# Reshaping a nanobody against a bacterial DUF2442 protein

The target, a bacterial DUF2442 domain-containing protein: MPDVTGVECLENHRLALTFEDGARRELDVTELVPFDGVFAPLRNQDYFRSVRVNSDIGTIVWPNGADFCPDVLYERSRPMGAAHAQTAGGAAARP

The starting nanobody: QVKLEESGGGLVQAGGSLRLSCAASGSISYIRYMGWFRQAPGKEREFVADISTYSGKTYYADSVKGRFTIYRDNYKNTVYLQMNSLKPEDTAVYYCNAQDPLYGERYWGQGTQVTVSS

Co-folded model of the target and the binder:
């Protein structure tokens, strides 16, 4: 199971993740959980963008301690396209 | 499928204690969060407490911090909510909740009534 080593916020509630195996993947957090309970603060964009990698547990975390299992992040994400025009075709390449 | 069965609700005087239980059965290996929400008459369902089955981290609504404790028994796939120093405003139906973010599934129990008399 690869750990998460990097996170960048994209538009809305999307994230770009870097895994320890070198993979760059993206996902939409709204597809993982409803934004209520411990995830309710994610509705606020400034709060959402406060996400960090916690290298001790190998995953992303928000300030209130909300996190995701790295397996979920890997399995629910999809490969990121390269910086060139590849992004135009990336939606069709979903595994 | 996941089935959630709550127990432990009842009537208690202010200042008293209750312990709620939620037993999960079925396809439970992908559950990553279990916890409690509550709904008082005429109000929206609100978050109470949550525990990550992955990391063991616990989370509490501000209104219950210091009074309620959530914990789990990994052996029985059961989550407990110890409710101390109960107040009349804690009166609600308490619902167990489980989430499987790998498949995007969310499960609810039938609810258990907690009534705190003044």

Residues are numbered sequentially along each chain, without an antibody numbering scheme. The site combined a target loop running through V33, P34, D36 and V38, another spanning P63 to C69, and helical residues including L32, F39, V72 and R76. The nanobody's CDR1 and CDR2 lay mainly along the second loop, CDR3 reached from P34 to R76, and framework residues F37 and F47 rested by target G37.

All structures and rankings here were predicted by computer, and none was confirmed by experiment. Each candidate was built on and compared with the best design so far, called the template.

## 1. S52N and Q99T

This candidate ranked lower than the starting design. In CDR2, N52 formed a hydrogen bond to target D67, where serine had made no lasting contact. In CDR3, T99 settled against target V33, which glutamine had only grazed. However, binder Y54, Y59 and P101 lost contact with target C69, A66 and V72, respectively. Those losses may have outweighed the gains, but neither replacement could be blamed alone.

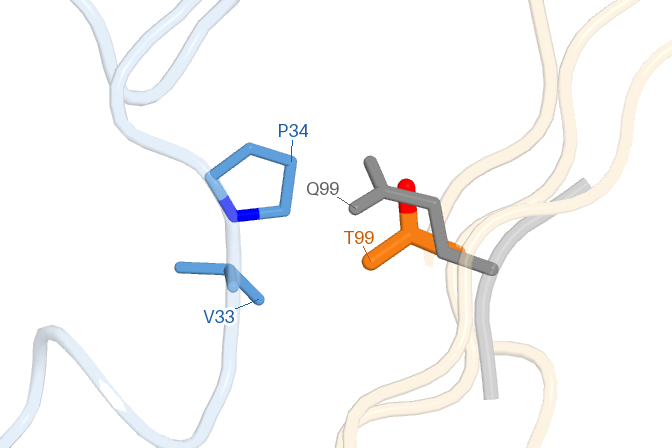
Q99T near target V33 and P34, with the old side chain gray, the new one orange and target residues blue. Only one of the repeated predictions is pictured each time, with dashes for its possible hydrogen bonds; a bond that most other predictions lack is treated as absent in the text.

## 2. Y59I and Q99F

The pair ranked far lower, and no reliable complex emerged. Binder Y59 in CDR2 had covered target V38, G65 and A66 and hydrogen-bonded to the G65 backbone. Isoleucine lacks both its flat ring and its hydroxyl, though the bulk added at 99 could also have been responsible.

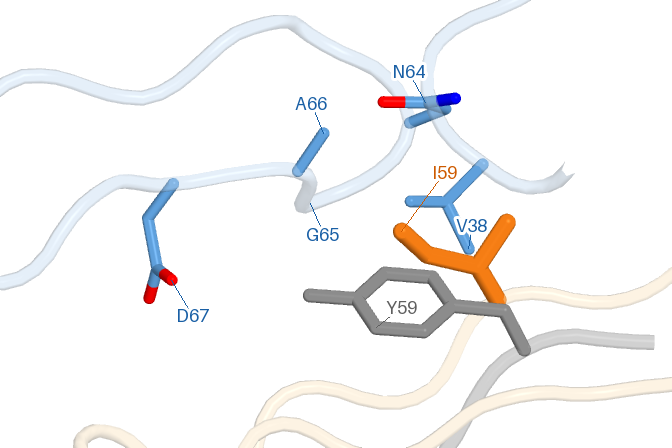
Y59I beside target V38 and the N64 to D67 loop.

## 3. P101L

Leucine here ranked far lower, leaving the binding mode uncertain. Binder P101 in CDR3 had nestled against target L32 and V72 while its backbone hydrogen-bonded to R76. Leucine is also nonpolar, so the result suggested that proline's compact shape or its restraint on the backbone mattered.

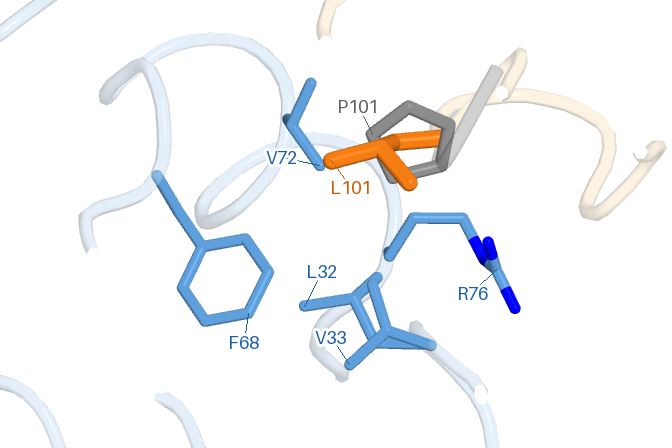
P101L among target L32, V33, F68, V72 and R76.

## 4. R106F

This replacement ranked far lower and gave no dependable placement. Binder R106 in CDR3 had lain against target P34 and formed a salt bridge with D36. Phenylalanine could offer a nonpolar face but no charge, so losing arginine's combination of reach and charge was a plausible cause.

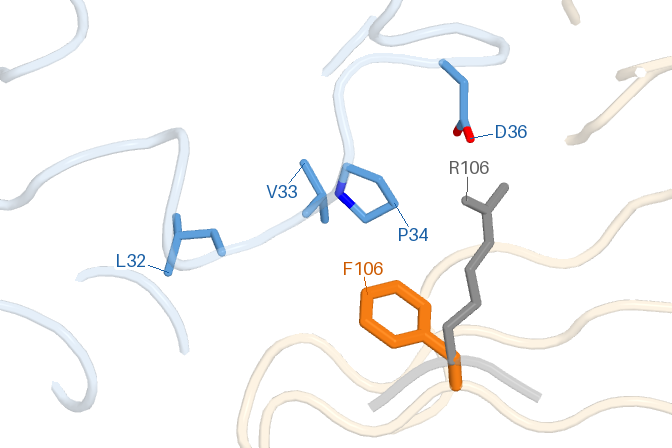
R106F near target L32, V33, P34 and D36.

## 5. D50N and R106V

Together these ranked far lower, with no trustworthy orientation on the target. Binder D50 in CDR2 had only brushed target V38, whereas valine at 106 could not preserve the bridge to target D36. That made R106V the likelier culprit, although it was not tested alone.

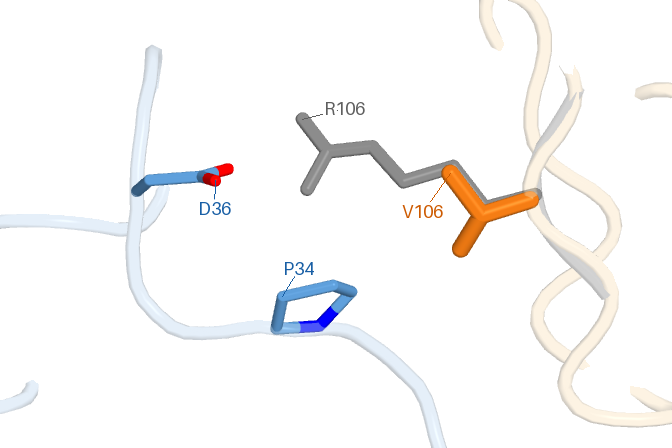
R106V laid onto the earlier design's pose, beside target P34 and D36.

## 6. D50F

The candidate ranked about level with the template and was not kept. Like aspartate, phenylalanine merely skimmed target V38. Exchanging a charge for a large ring apparently bought no useful packing.

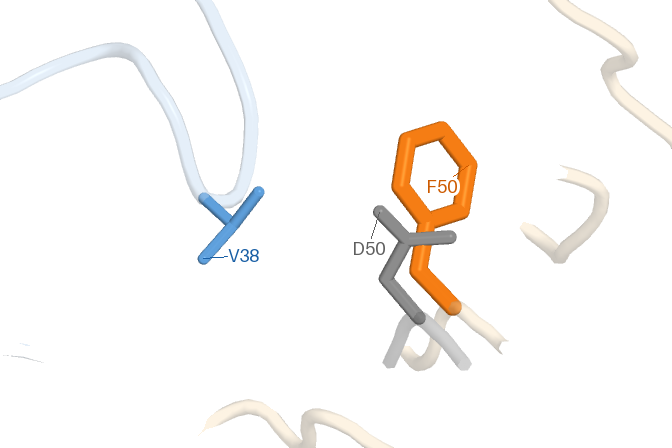
D50F next to target V38.

## 7. Q99I

Isoleucine ranked higher, and this candidate became the template. Glutamine had hovered at the edge of target V33 and P34, while I99 sat firmly against P34. A medium-sized hydrocarbon side chain probably suited this nonpolar patch better than a polar amide.

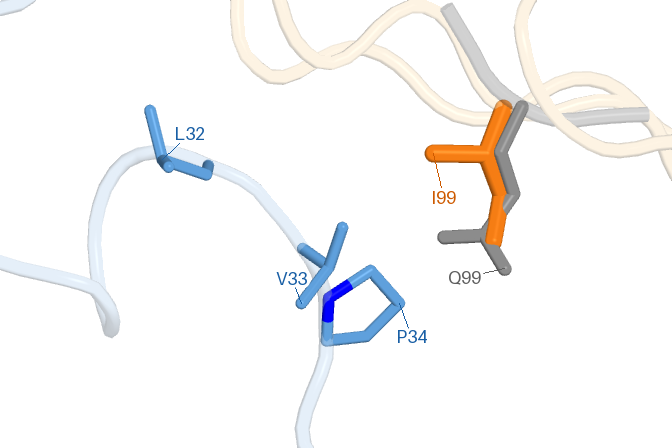
Q99I facing target L32, V33 and P34.

## 8. L102S and R106N

These CDR3 replacements ranked far lower, and the complex could not be modelled with confidence. Binder L102 had leaned on target E75 and R76, with a backbone hydrogen bond to R76. Serine offered much less packing surface, and asparagine at 106 had no charge for target D36. Either loss might have sufficed.

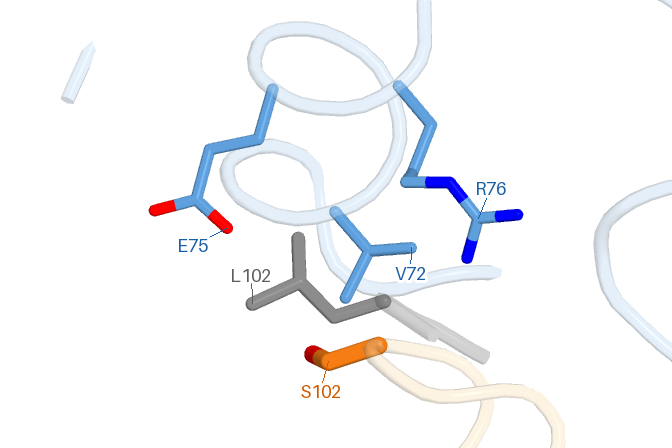
L102S beside target V72, E75 and R76.

## 9. P101A and Y103F

The result ranked far lower, without a convincing binding mode. Binder Y103 had made only marginal contact with target R76, so suspicion fell mainly on P101A. Alanine would loosen the backbone and offer less surface to target L32 and V72.

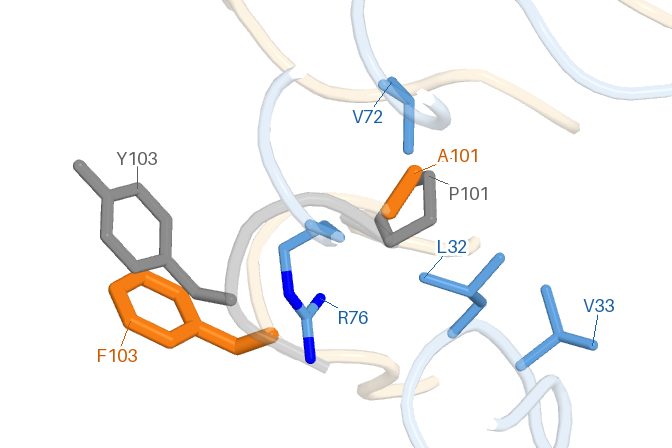
P101A and Y103F near target L32, V33, V72 and R76.

## 10. S55N and R106K

This combination ranked far lower and could not be placed reliably. Binder S55 in CDR2 had scarcely reached target D67. Lysine preserved the charge at 106, hinting that target P34 and D36 favored arginine's longer, flat-ended side chain, although S55N could have contributed.

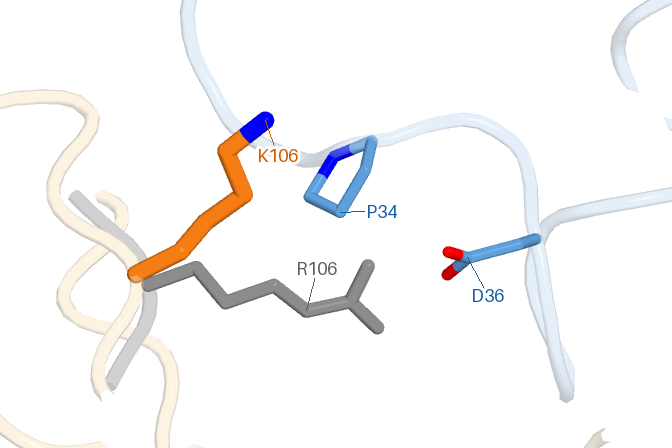
R106K beside target P34 and D36.

## 11. K57L

Leucine at this CDR2 position ranked lower. In the template, K57 had touched target G65 and formed a salt bridge with D67. Leucine kept the G65 contact and binder Y59 picked up target N64, but these apparently did not make up for the lost charge pair.

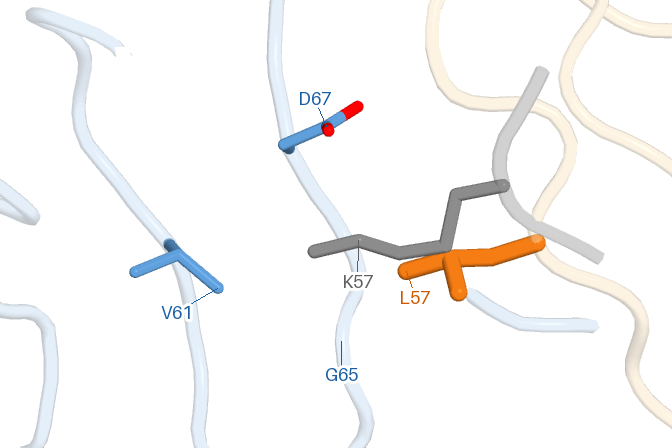
K57L near target V61, G65 and D67.

## 12. I31V and I99T

The candidate ranked far lower. Neither isoleucine nor valine at 31, in CDR1, held a contact with the target. T99 gave up isoleucine's packing against target P34 and only grazed V33. The smaller, more polar side chain was the visible explanation, though an indirect effect of I31V remained possible.

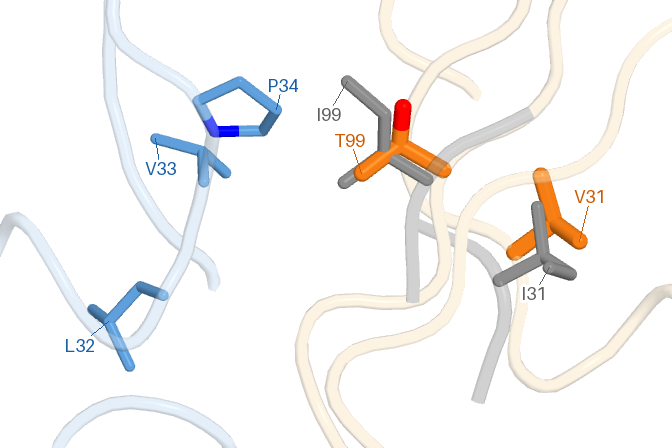
I99T and I31V, shown with target L32, V33 and P34.

## 13. Y33S and Y54R

This pair ranked far lower, and the nanobody shifted on the target. Binder Y33 in CDR1 had rested on target F39 and hydrogen-bonded to the D67 backbone, while serine hardly reached V38 or F39. In CDR2, R54 traded tyrosine's packing on target C69 and P70 for a salt bridge with D67. Binder R32 also switched from target D71 to D67. The new charge pairs seemed a poor substitute for the aromatic contacts.

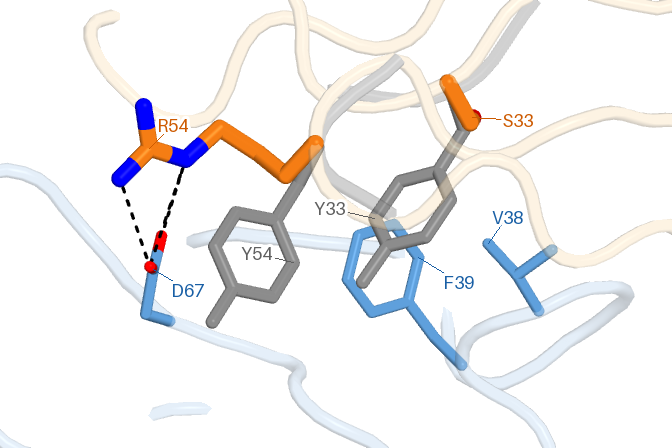
Y54R and Y33S near target V38, F39 and D67, with the old binder laid onto the new pose.

## 14. Y59M and P101Y

Here the candidate ranked far lower, with its position on the target unresolved. Methionine removed the ring that had covered target V38, G65 and A66. Tyrosine put a bulky, less restrained residue where proline had fitted against target L32 and V72. Their effects could not be separated.

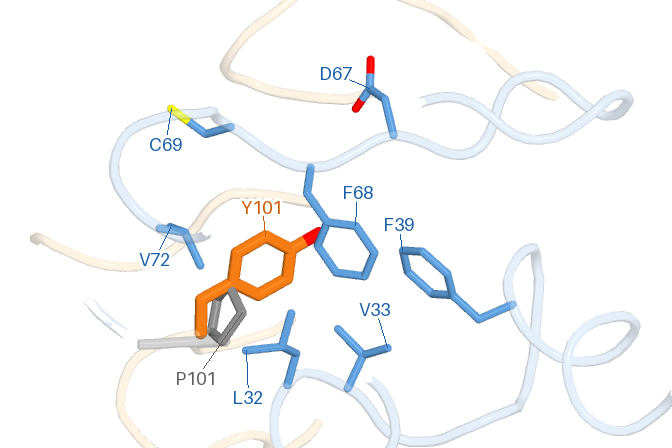
P101Y among target residues including L32, F39, F68 and V72.

## 15. S52N and Y59F

This candidate ranked higher and took over as the template, retaining I99. N52 hydrogen-bonded to target D67, which serine had barely approached. F59 lost the hydrogen bond to target G65 but lay across V38, N64 and G65, suggesting that the ring mattered more than the hydroxyl. Binder R32 moved from target D71 to D67, and binder Y30 gained target V72. Neither replacement was isolated, and S52N had also appeared in the lower-ranking first candidate.

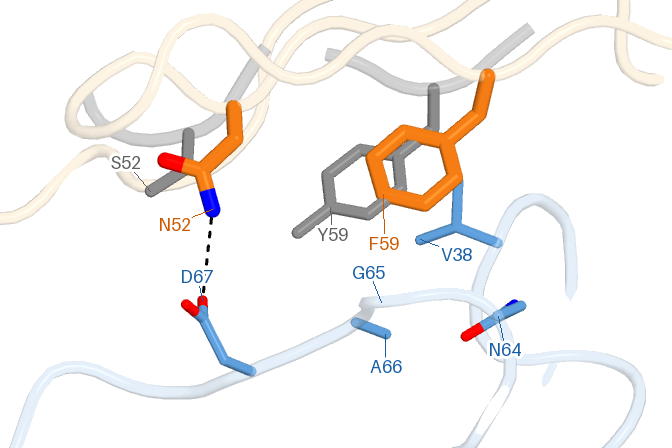
Y59F and S52N along target V38 and the N64 to D67 loop.

## 16. D50E

Glutamate ranked lower. It kept the contact that aspartate now made with target V38 and added a hydrogen bond to that residue's backbone. Meanwhile, binder F47 lost target V38, and I99 moved from target P34 to F39. The longer acid may have unsettled nearby packing, although the mixed gains and losses did not clearly explain the drop.

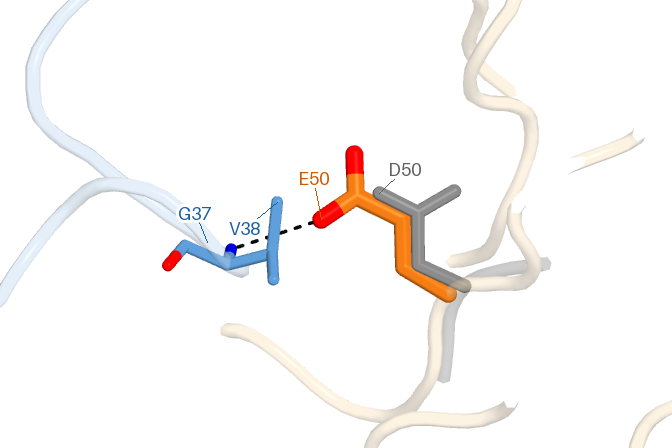
D50E beside target G37 and V38.

## 17. Y30F and P101T

These replacements ranked far lower. In CDR1, F30 lost tyrosine's contact with target V72. Proline at 101 had touched target L32, V33 and F68 and hydrogen-bonded through its backbone to R76, but threonine retained only F68. Binder I99 also left target P34. This fitted the idea that proline organized CDR3, though Y30F may have shared the cost.

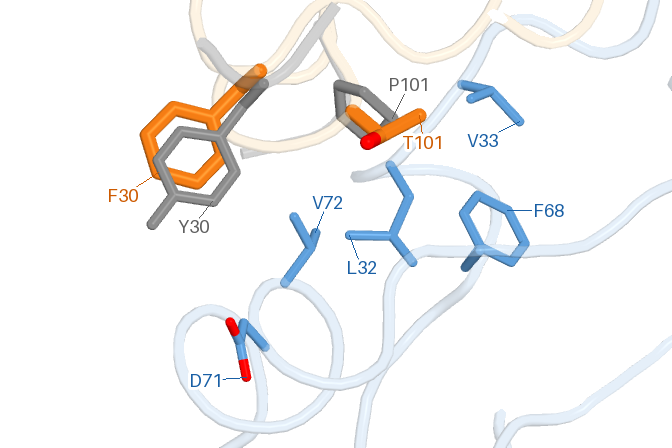
P101T and Y30F near target L32, V33, F68, D71 and V72.

## 18. Y30D and F59I

The pair ranked far lower, and no credible complex was predicted. Aspartate put a charge where binder Y30 had met nonpolar target V72. Isoleucine removed the ring spanning target V38, N64 and G65. Every nonaromatic residue tried at 59 had fared badly, but always alongside another replacement.

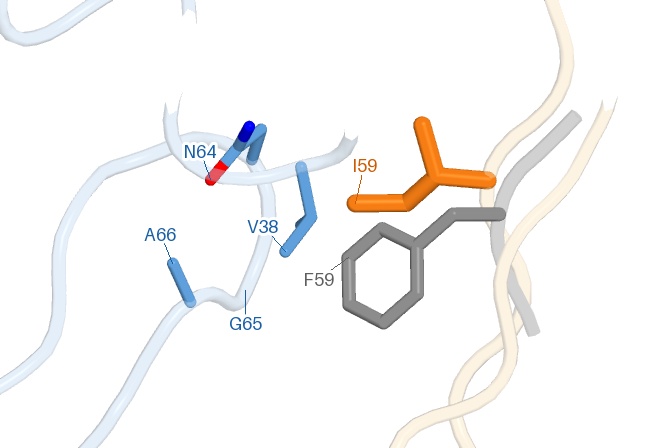
F59I facing target V38, N64, G65 and A66.

## 19. Y33F and G104F

This candidate ranked higher and became the template. F33 gave up tyrosine's hydrogen bonds to target D67, kept V38 and F39, and added A66. In CDR3, glycine had only skirted the target, whereas F104 spread across target E31, L32, V33 and P34. Binder Y54 also gained target I57. The added nonpolar contact at 104 was an appealing explanation, but the credit belonged to the pair.

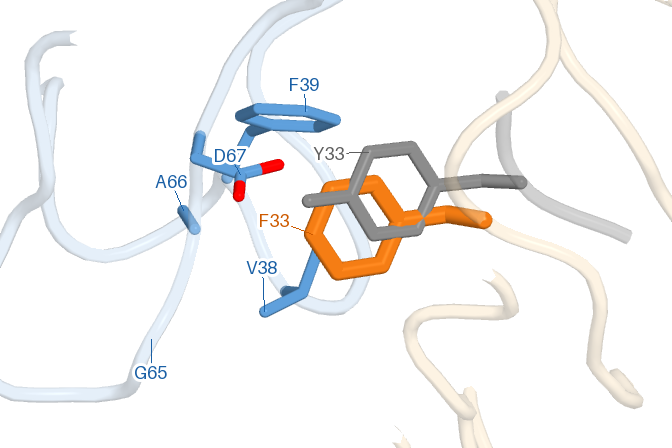
Y33F among target V38, F39, G65, A66 and D67.

## The resulting design

Candidate 19 was the best overall. Carrying Y33F, S52N, Y59F, Q99I and G104F, it ranked far higher than the start and had a confidently predicted interface.

Its sequence: QVKLEESGGGLVQAGGSLRLSCAASGSISYIRFMGWFRQAPGKEREFVADINTYSGKTFYADSVKGRFTIYRDNYKNTVYLQMNSLKPEDTAVYYCNAIDPLYFERYWGQGTQVTVSS

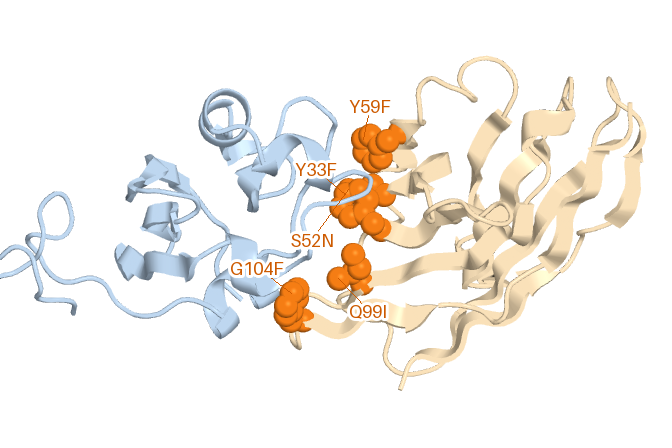
The whole final complex, with the target pale blue, the binder pale orange and side chains that differ from the start as orange spheres.

## What this target wants from a binder

The predictions favored nonpolar coverage of target L32 to P34, supplied by binder I99, P101 and F104. The gain from isoleucine at 99 was the only one shown by a lone replacement. They also favored aromatic rings at binder 33 and 59, over target V38, F39 and the loop around G65, where hydroxyls appeared dispensable.

Around that core, the preferred design paired binder R106 with target D36, set R32 and N52 against target D67, and held target R76 through the backbones of P101 and L102. Binder Y30 covered target C69 and V72. Lysine was preferred to leucine at 57, although its salt bridge was absent from the final model.

The predictions argued most strongly against replacing P101 or R106, since every candidate that did so ranked far lower. They also disfavored glutamate at 50 and, on evidence from paired replacements, threonine at 99, serine at 102 and loss of the rings at 30, 33, 54 or 59. A new hydrogen bond or salt bridge generally did not improve predicted binding when established nonpolar packing was lost with it.